Designing an antibody against a cation transporter domain

The surface this antibody covers combines helices, a short stretch of strand and several loops. It belongs to a cation transporter dimerization domain-containing protein from Lactiplantibacillus. All structures and binding effects here are computed, and none has been measured.

Target: MQLINYSDPKVEKNYINTIQQIDGVNQVNAIDVQYSGSLVALSLVIAVSPRMTVAASFQLSERIEQVMRNQYGIIDTKVMFMPQT

Starting Fv: VH: DVQLQESGPSLVKPSQTLSLTCSVTGDSSSIFDYSWIRKFPGNRLEYMGFVDGDGNTDYNPSLKSRISITRDTSKNQYYLDLNSVTTEDTATYYCANGDLKYWGQGTLVTVSA VL: DIVLTQSPATLSVTPGNSVSLSCRASQSINSNLHWYQQKSHESPRLLIKYASQSLSGIPSRFSGSGSGTDFTLSINSVETEDFGMYFCQQSESEPYTFGGGTKLEIK

Backbone model:
Amino acid sequence: MQLINYSDPKVEKNYINTIQQIDGVNQVNAIDVQYSGSLVALSLVIAVSPRMTVAASFQLSERIEQVMRNQYGIIDTKVMFMPQT
Amino acid sequence: DVQLQESGPSLVKPSQTLSLTCSVTGDSSSIFDYSWIRKFPGNRLEYMGFVDGDGNTDYNPSLKSRISITRDTSKNQYYLDLNSVTTEDTATYYCANGDLKYWGQGTLVTVSA
Amino acid sequence: DIVLTQSPATLSVTPGNSVSLSCRASQSINSNLHWYQQKSHESPRLLIKYASQSLSGIPSRFSGSGSGTDFTLSINSVETEDFGMYFCQQSESEPYTFGGGTKLEIK
């Protein structure tokens, strides 16, 4: 069975706006929303300060996952970080 | 949310060292960067430098020979030392987080004989 | 150092009208430009980050635009609490630098 990637632009914009309010997030450079039945999986590319430590980036990923779980019920959020350019 | 508060002397004599403390409270992490910024009379703002979560620093080149920024992770405090001050160092001094989103209230330091 | 030139130095406006504040960089800073408000006896308040990103708790009448060297802060329908100083700040290269500010005042 092949997963089909859909996203409503309004839904993605809401997720992006929420994530960009989180301390340490500079920009959301990419967002991918995957649906499997009622489950939502979120993949993100997040620009952060080039000065951010690995420890800080791990804490930031946990914070993003927590926010998306609490506000949208999304339990599967994957975050990749890149330096702000 | 993060709250920052500067403390230290308001009057420093020329040639002495200006020393300030930034105390951080709230849900902050001691592993994030913290910065010092100053505002001169006449509304000119100058970024002074930062200390990151690993204790690494980077300073404005205009201050590099005179400035030291350090941290005490157990106290969640950050320190500014500016050596050999002159009257031109009279300013309001702010600490802020690395994104410059959260700022302390500022402390006016006057350098006068 | 990257120089940020803000104009005008002073902008007089009647409440209810809209204004635009300019920040010009001496070299390209991409979208690494941030806007602050500072009222008398207060610390700076971040209004807009990365040229155009809104922030929670900032009224929607504030918006930012631009990239490269030319940036604009727009205030739609100015309110009396908006009067004060406005600064731009770049984070493209160290040392970070600030513009000289625009004073927004009652006409």

Binder residues are marked VH or VL and numbered sequentially along each chain. Each mutant is built from, and compared with, the best design so far, the incumbent.

Problem. VH Asp54, in CDR-H2, grazes target Thr53. Which direction does binding move with Asp54→Glu?

Solution. Upward, by prediction, making this the incumbent. Glutamate rests against Thr53, probably because its extra methylene adds reach.

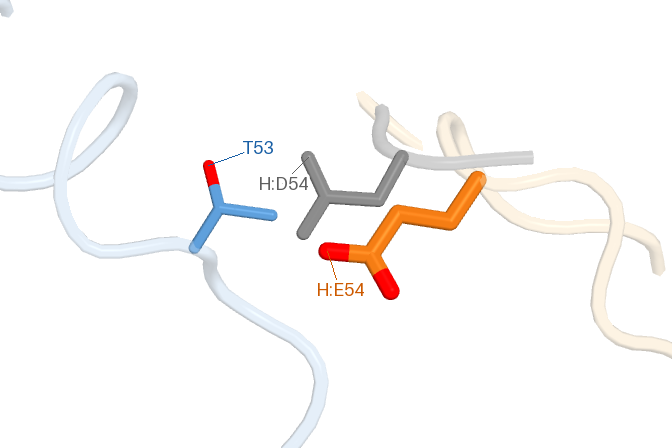
VH Asp54→Glu beside target Thr53, with the old side chain gray, the new one orange and target residues blue. Dashes in these pictures mark polar contacts in a single prediction; the text follows the consensus of the predictions, so the two can differ.

Problem. VH Phe32, in CDR-H1, lies against target Ser49, Arg51, Met52 and Ala56. If the Phe32→Thr mutant were made, would it lose grip?

Solution. Yes, its predicted grip loosens. Threonine only skims Ala56 and seems too small to replace the ring.

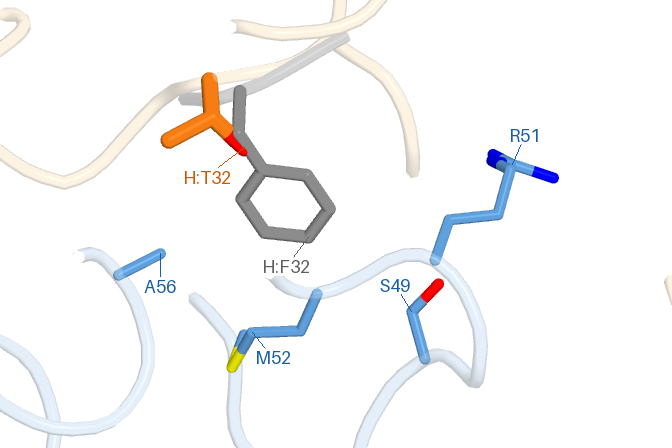
VH Phe32→Thr with target Ser49, Arg51, Met52 and Ala56.

Problem. VL Leu55, in CDR-L2, brushes target Gln21. Is the Leu55→Tyr mutant a stronger binder?

Solution. No, it is predicted to be far weaker. No reliable binding arrangement emerges; perhaps the ring is too bulky for this loop.

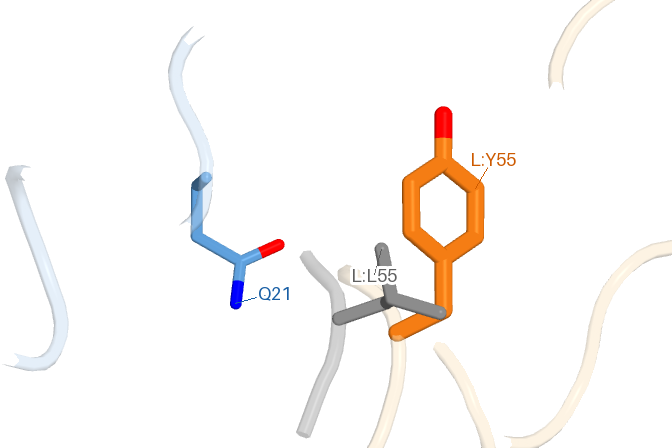
VL Leu55→Tyr with target Gln21.

Problem. VH Gly98, in CDR-H3, just reaches target Arg51. Would the Gly98→Leu mutant outcompete the incumbent?

Solution. No, it is expected to lose. Leucine finds no lasting contact, VH Asp33 loses its salt bridge to Arg51, and VH Phe32 leaves target Ser49 and Met52. The added bulk may displace its neighbours.

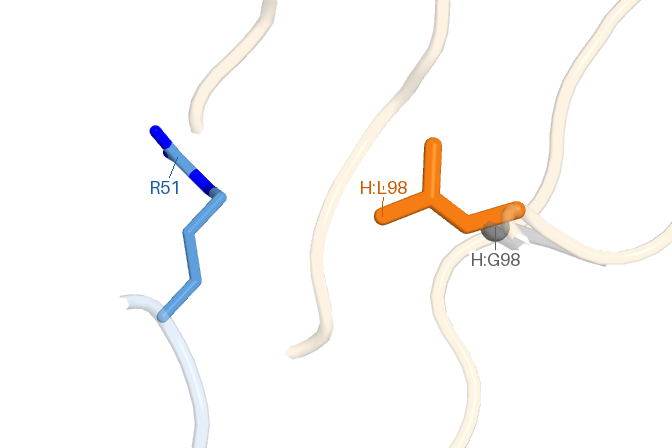
VH Gly98→Leu with target Arg51.

Problem. VH Tyr102, in CDR-H3, leans on target Asp23 and hydrogen-bonds to it. Which way does binding move with Tyr102→Leu?

Solution. Sharply downward in the prediction, with no dependable placement on the target. Leucine lacks both the ring and the hydroxyl that probably hold the aspartate.

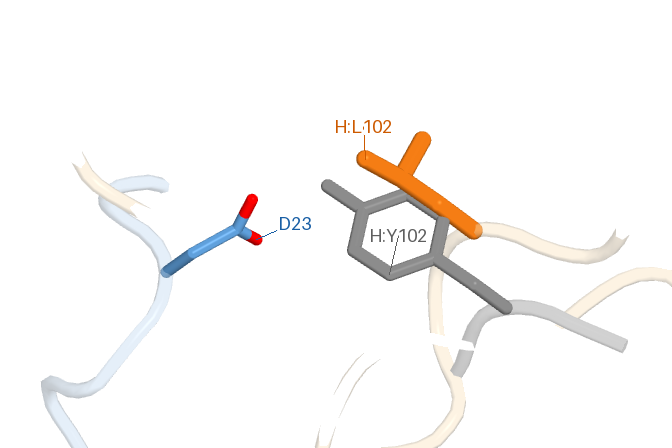
VH Tyr102→Leu with target Asp23.

Problem. VL Ser31, in CDR-L1, has no consistent target contact. VL Tyr50, in CDR-L2, hydrogen-bonds to target Asn26 and covers it, Gln27 and Gln84. Would a mutant with Ser31→Asn and Tyr50→Gln lose grip?

Solution. No, its modelled grip tightens, and both mutations are kept. Asn31 hydrogen-bonds to Gln27 and Gln84, while Gln50 retains only the packing against Asn26. VL Asn30 meets target Thr85, and VH Phe32 leaves target Ser49. Amides plausibly suit this amide-rich patch, but neither mutation can be credited alone.

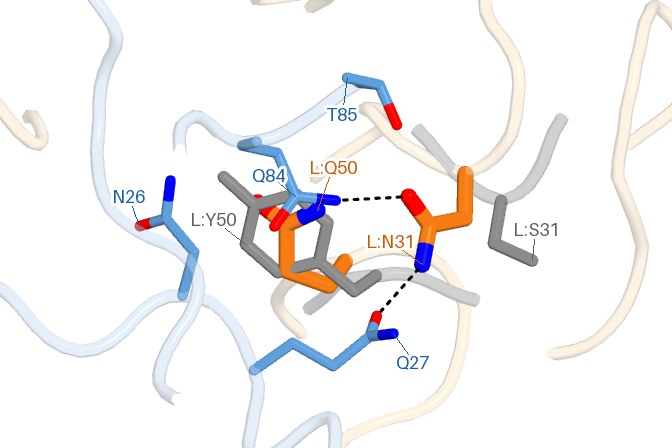
VL Ser31→Asn and Tyr50→Gln with target Asn26, Gln27, Gln84 and Thr85.

Problem. VH Phe50, in CDR-H2, sits against target Arg51. Is the Phe50→Trp mutant a stronger binder?

Solution. Yes, it is computed to be stronger and becomes the incumbent. Tryptophan keeps the contact, and the VH Gly98 backbone gains a hydrogen bond to Arg51, although VL Asn30 leaves target Thr85. The broader aromatic face probably suits arginine's flat, positive tip.

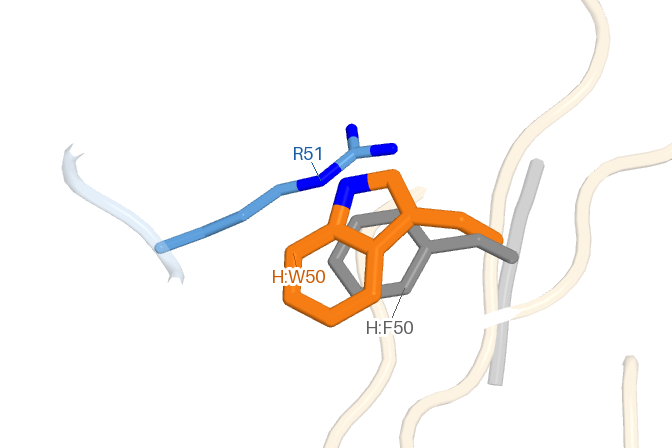
VH Phe50→Trp with target Arg51.

Problem. VL Gln53, in CDR-L2, presses against target Gln20 and hydrogen-bonds to the Asn26 backbone. Would Gln53→His outcompete the incumbent?

Solution. No, it is predicted to lose. Histidine only grazes target Gln20, Asn26 and Gln27, while target Arg51 trades a hydrogen bond with VH Gly98 for one with VL Tyr96. The rigid ring apparently cannot reproduce glutamine's reach.

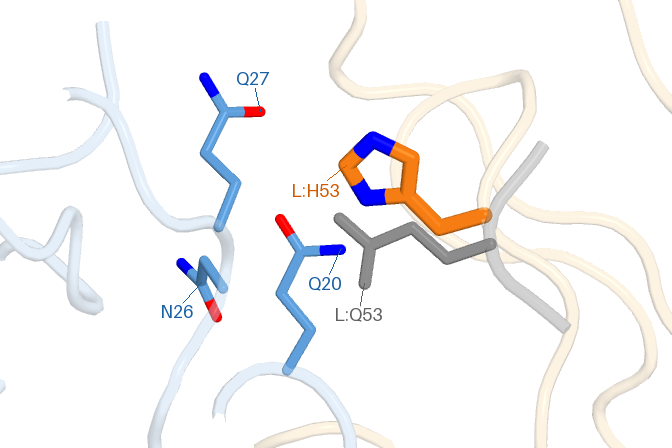
VL Gln53→His with target Gln20, Asn26 and Gln27.

Problem. VL Asn32, in CDR-L1, hydrogen-bonds to target Gln84 and the Thr85 backbone. Which direction does binding move with Asn32→Asp?

Solution. Far downward, by prediction. Both bonds vanish, and new ones from VL Gln50 to target Gln84 and VL Tyr96 to target Arg51 do not compensate. The position probably needs a hydrogen-bond donor, which aspartate's side chain lacks.

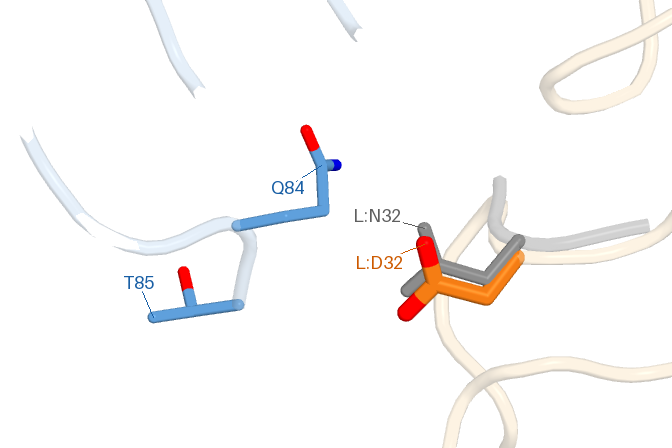
VL Asn32→Asp with target Gln84 and Thr85.

Problem. VH Phe32 now nestles against target Met52, Ala56 and Leu60, and VH Trp50 against target Arg51. Would combining Phe32→Pro and Trp50→Phe loosen the grip?

Solution. Yes, the predicted grip loosens greatly. Proline keeps only Ala56, Phe50 still meets Arg51, and VH Ser30 loses a hydrogen bond to target Asp23. Both mutations may contribute, since one shrinks a hydrophobic contact and the other undoes an earlier gain.

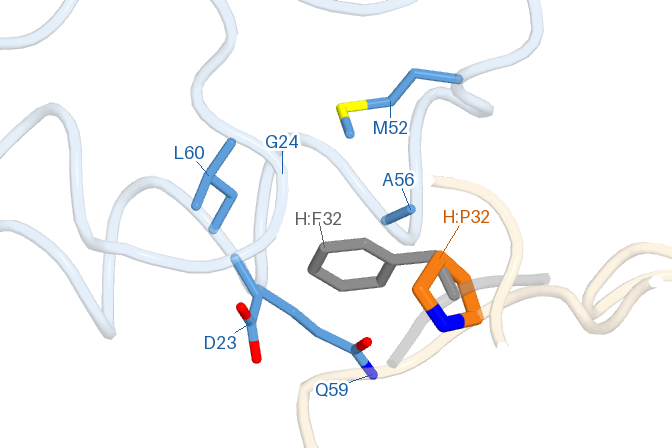
VH Phe32→Pro with target residues including Met52, Ala56 and Leu60.

Problem. VH Tyr34, in CDR-H1, makes no sustained target contact, and VH Asp52, in CDR-H2, skims target Arg51 and Thr53. Is the mutant with Tyr34→Trp and Asp52→Asn a stronger binder?

Solution. No, it is expected to bind about as well, so the incumbent stays. Trp34 remains unengaged, Asn52 hydrogen-bonds to the Arg51 backbone, and VH Asp33 adds packing against Arg51. The contacts do not explain why no benefit follows.

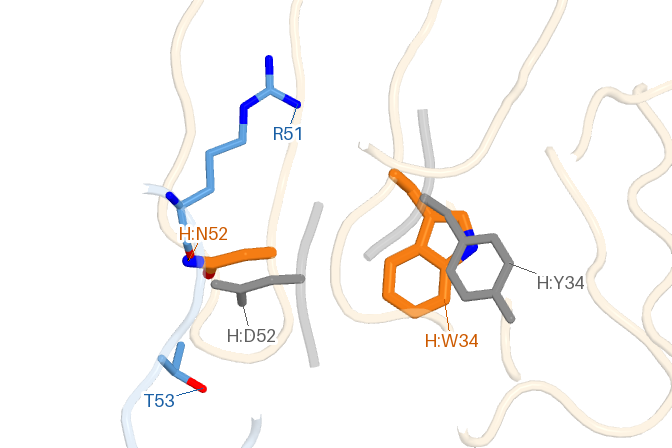
VH Tyr34→Trp and Asp52→Asn with target Arg51 and Thr53.

Problem. VL Leu55 still brushes target Gln21. Would Leu55→Gln outcompete the incumbent?

Solution. No, the prediction has it losing. Glutamine touches Gln21 just as lightly, so contacts offer no explanation. Given the tyrosine result, leucine's size and hydrophobicity may support the loop's shape.

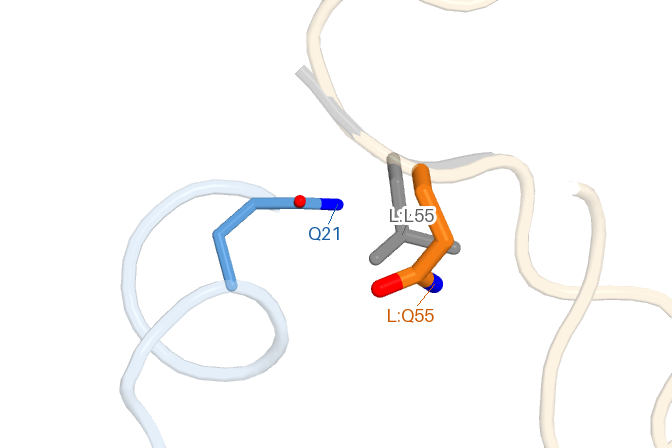
VL Leu55→Gln with target Gln21.

Problem. VL Lys49, in the framework, hydrogen-bonds to the backbone of target Gln20 and Val25. Which way does binding move with Lys49→Leu?

Solution. Steeply downward, as computed, leaving the complex without a trustworthy arrangement. Leucine's side chain cannot bond to backbone carbonyls, so an anchor is probably lost.

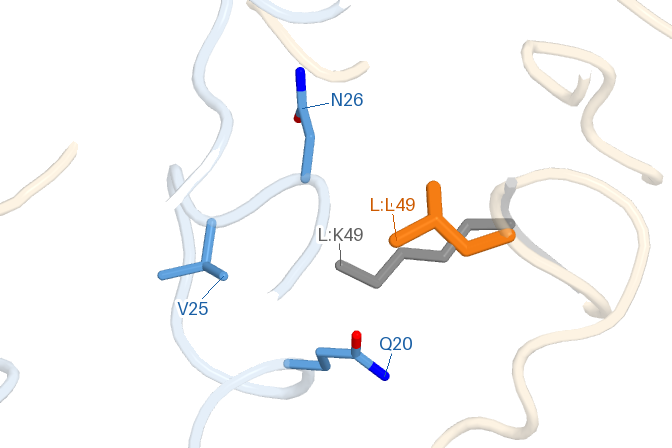
VL Lys49→Leu, overlaid on the incumbent's pose, with target Gln20, Val25 and Asn26.

Problem. VH Asp27, in CDR-H1, has no regular target partner, while VH Lys101, in CDR-H3, forms a salt bridge with target Asp23. Would a mutant with Asp27→Glu and Lys101→Arg lose grip?

Solution. Yes, its modelled grip loosens. Glu27 stays unengaged, while Arg101 keeps the bridge and bonds to the target Gln21 backbone. VH Ile31 gains contact with target Ala56 and Gln59, but VH Ser30 loses target Asp23 and VH Phe32 loses target Met52. A shift in CDR-H1, from either mutation, may be responsible.

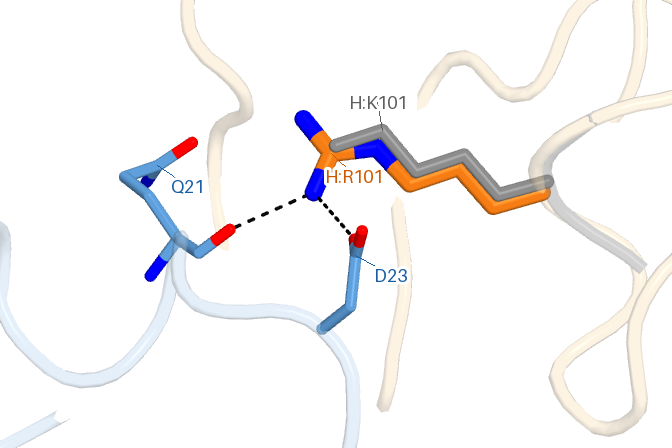
VH Lys101→Arg with target Gln21 and Asp23.

Problem. In the present incumbent, VH Phe32 contacts target Met52, Ala56 and Leu60. Does Phe32→Thr give a stronger binder in this setting?

Solution. No, it is predicted to be much weaker. Threonine holds only Ala56, although VL Tyr96 gains a hydrogen bond to target Arg51. Like proline, it seems too small to span this hydrophobic patch.

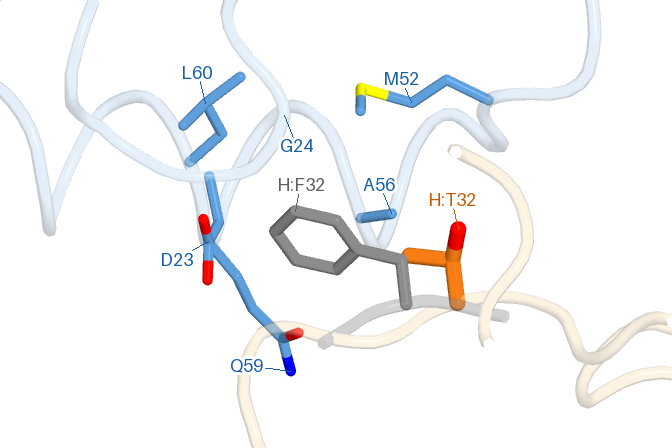
VH Phe32→Thr with target residues including Met52, Ala56 and Leu60.

Problem. VH Trp50 lies against target Arg51. Would Trp50→Glu outcompete the incumbent?

Solution. No, it is expected to lose by a wide margin, and its placement on the target becomes uncertain. Although glutamate offers the opposite charge, Arg51 already pairs with VH Asp33 and VL Glu94 and probably needs an aromatic face here.

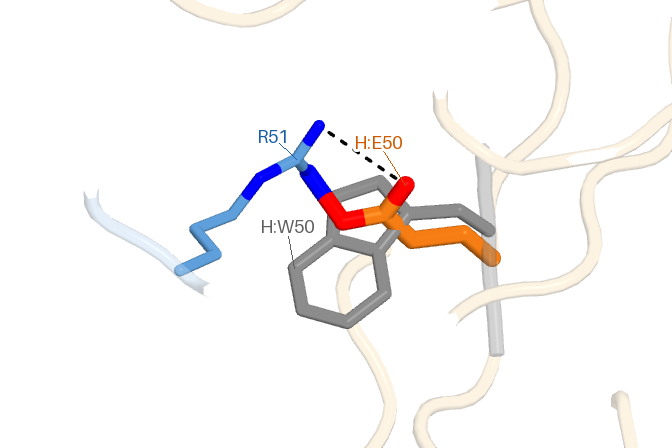
VH Trp50→Glu with target Arg51.

The best design overall carries VH Phe50→Trp and Asp54→Glu with VL Ser31→Asn and Tyr50→Gln. It is predicted to bind far better than the start, and its interface is modelled with confidence.

Final Fv: VH: DVQLQESGPSLVKPSQTLSLTCSVTGDSSSIFDYSWIRKFPGNRLEYMGWVDGEGNTDYNPSLKSRISITRDTSKNQYYLDLNSVTTEDTATYYCANGDLKYWGQGTLVTVSA VL: DIVLTQSPATLSVTPGNSVSLSCRASQSINNNLHWYQQKSHESPRLLIKQASQSLSGIPSRFSGSGSGTDFTLSINSVETEDFGMYFCQQSESEPYTFGGGTKLEIK

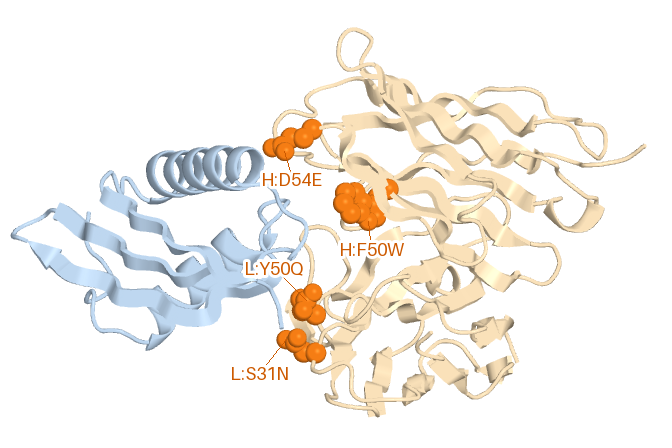
The whole final complex, with the target pale blue, the binder pale orange and side chains that differ from the start as orange spheres.

What, then, does this target want? Around its Arg51, the predictions favor a broad aromatic ring at VH 50, the acids VH Asp33 and VL Glu94, and the room left by VH Gly98. Its Met52, Ala56 and Leu60 appear to need a large hydrophobic side chain such as VH Phe32, and its Thr53 suits the reach of VH Glu54. Its Asp23 pairs with VH Lys101 and Tyr102.

Across the target's amides and exposed backbone, the predictions favor hydrogen-bond donors: VL Asn32, Lys49 and Gln53, with VL Asn31 and Gln50 supported as a pair. They argue against removing those donors, replacing the rings at VH 32, 50 or 102 with smaller side chains, adding bulk at VH 98, or assuming that a residue with little contact, such as VL Leu55, is free to change.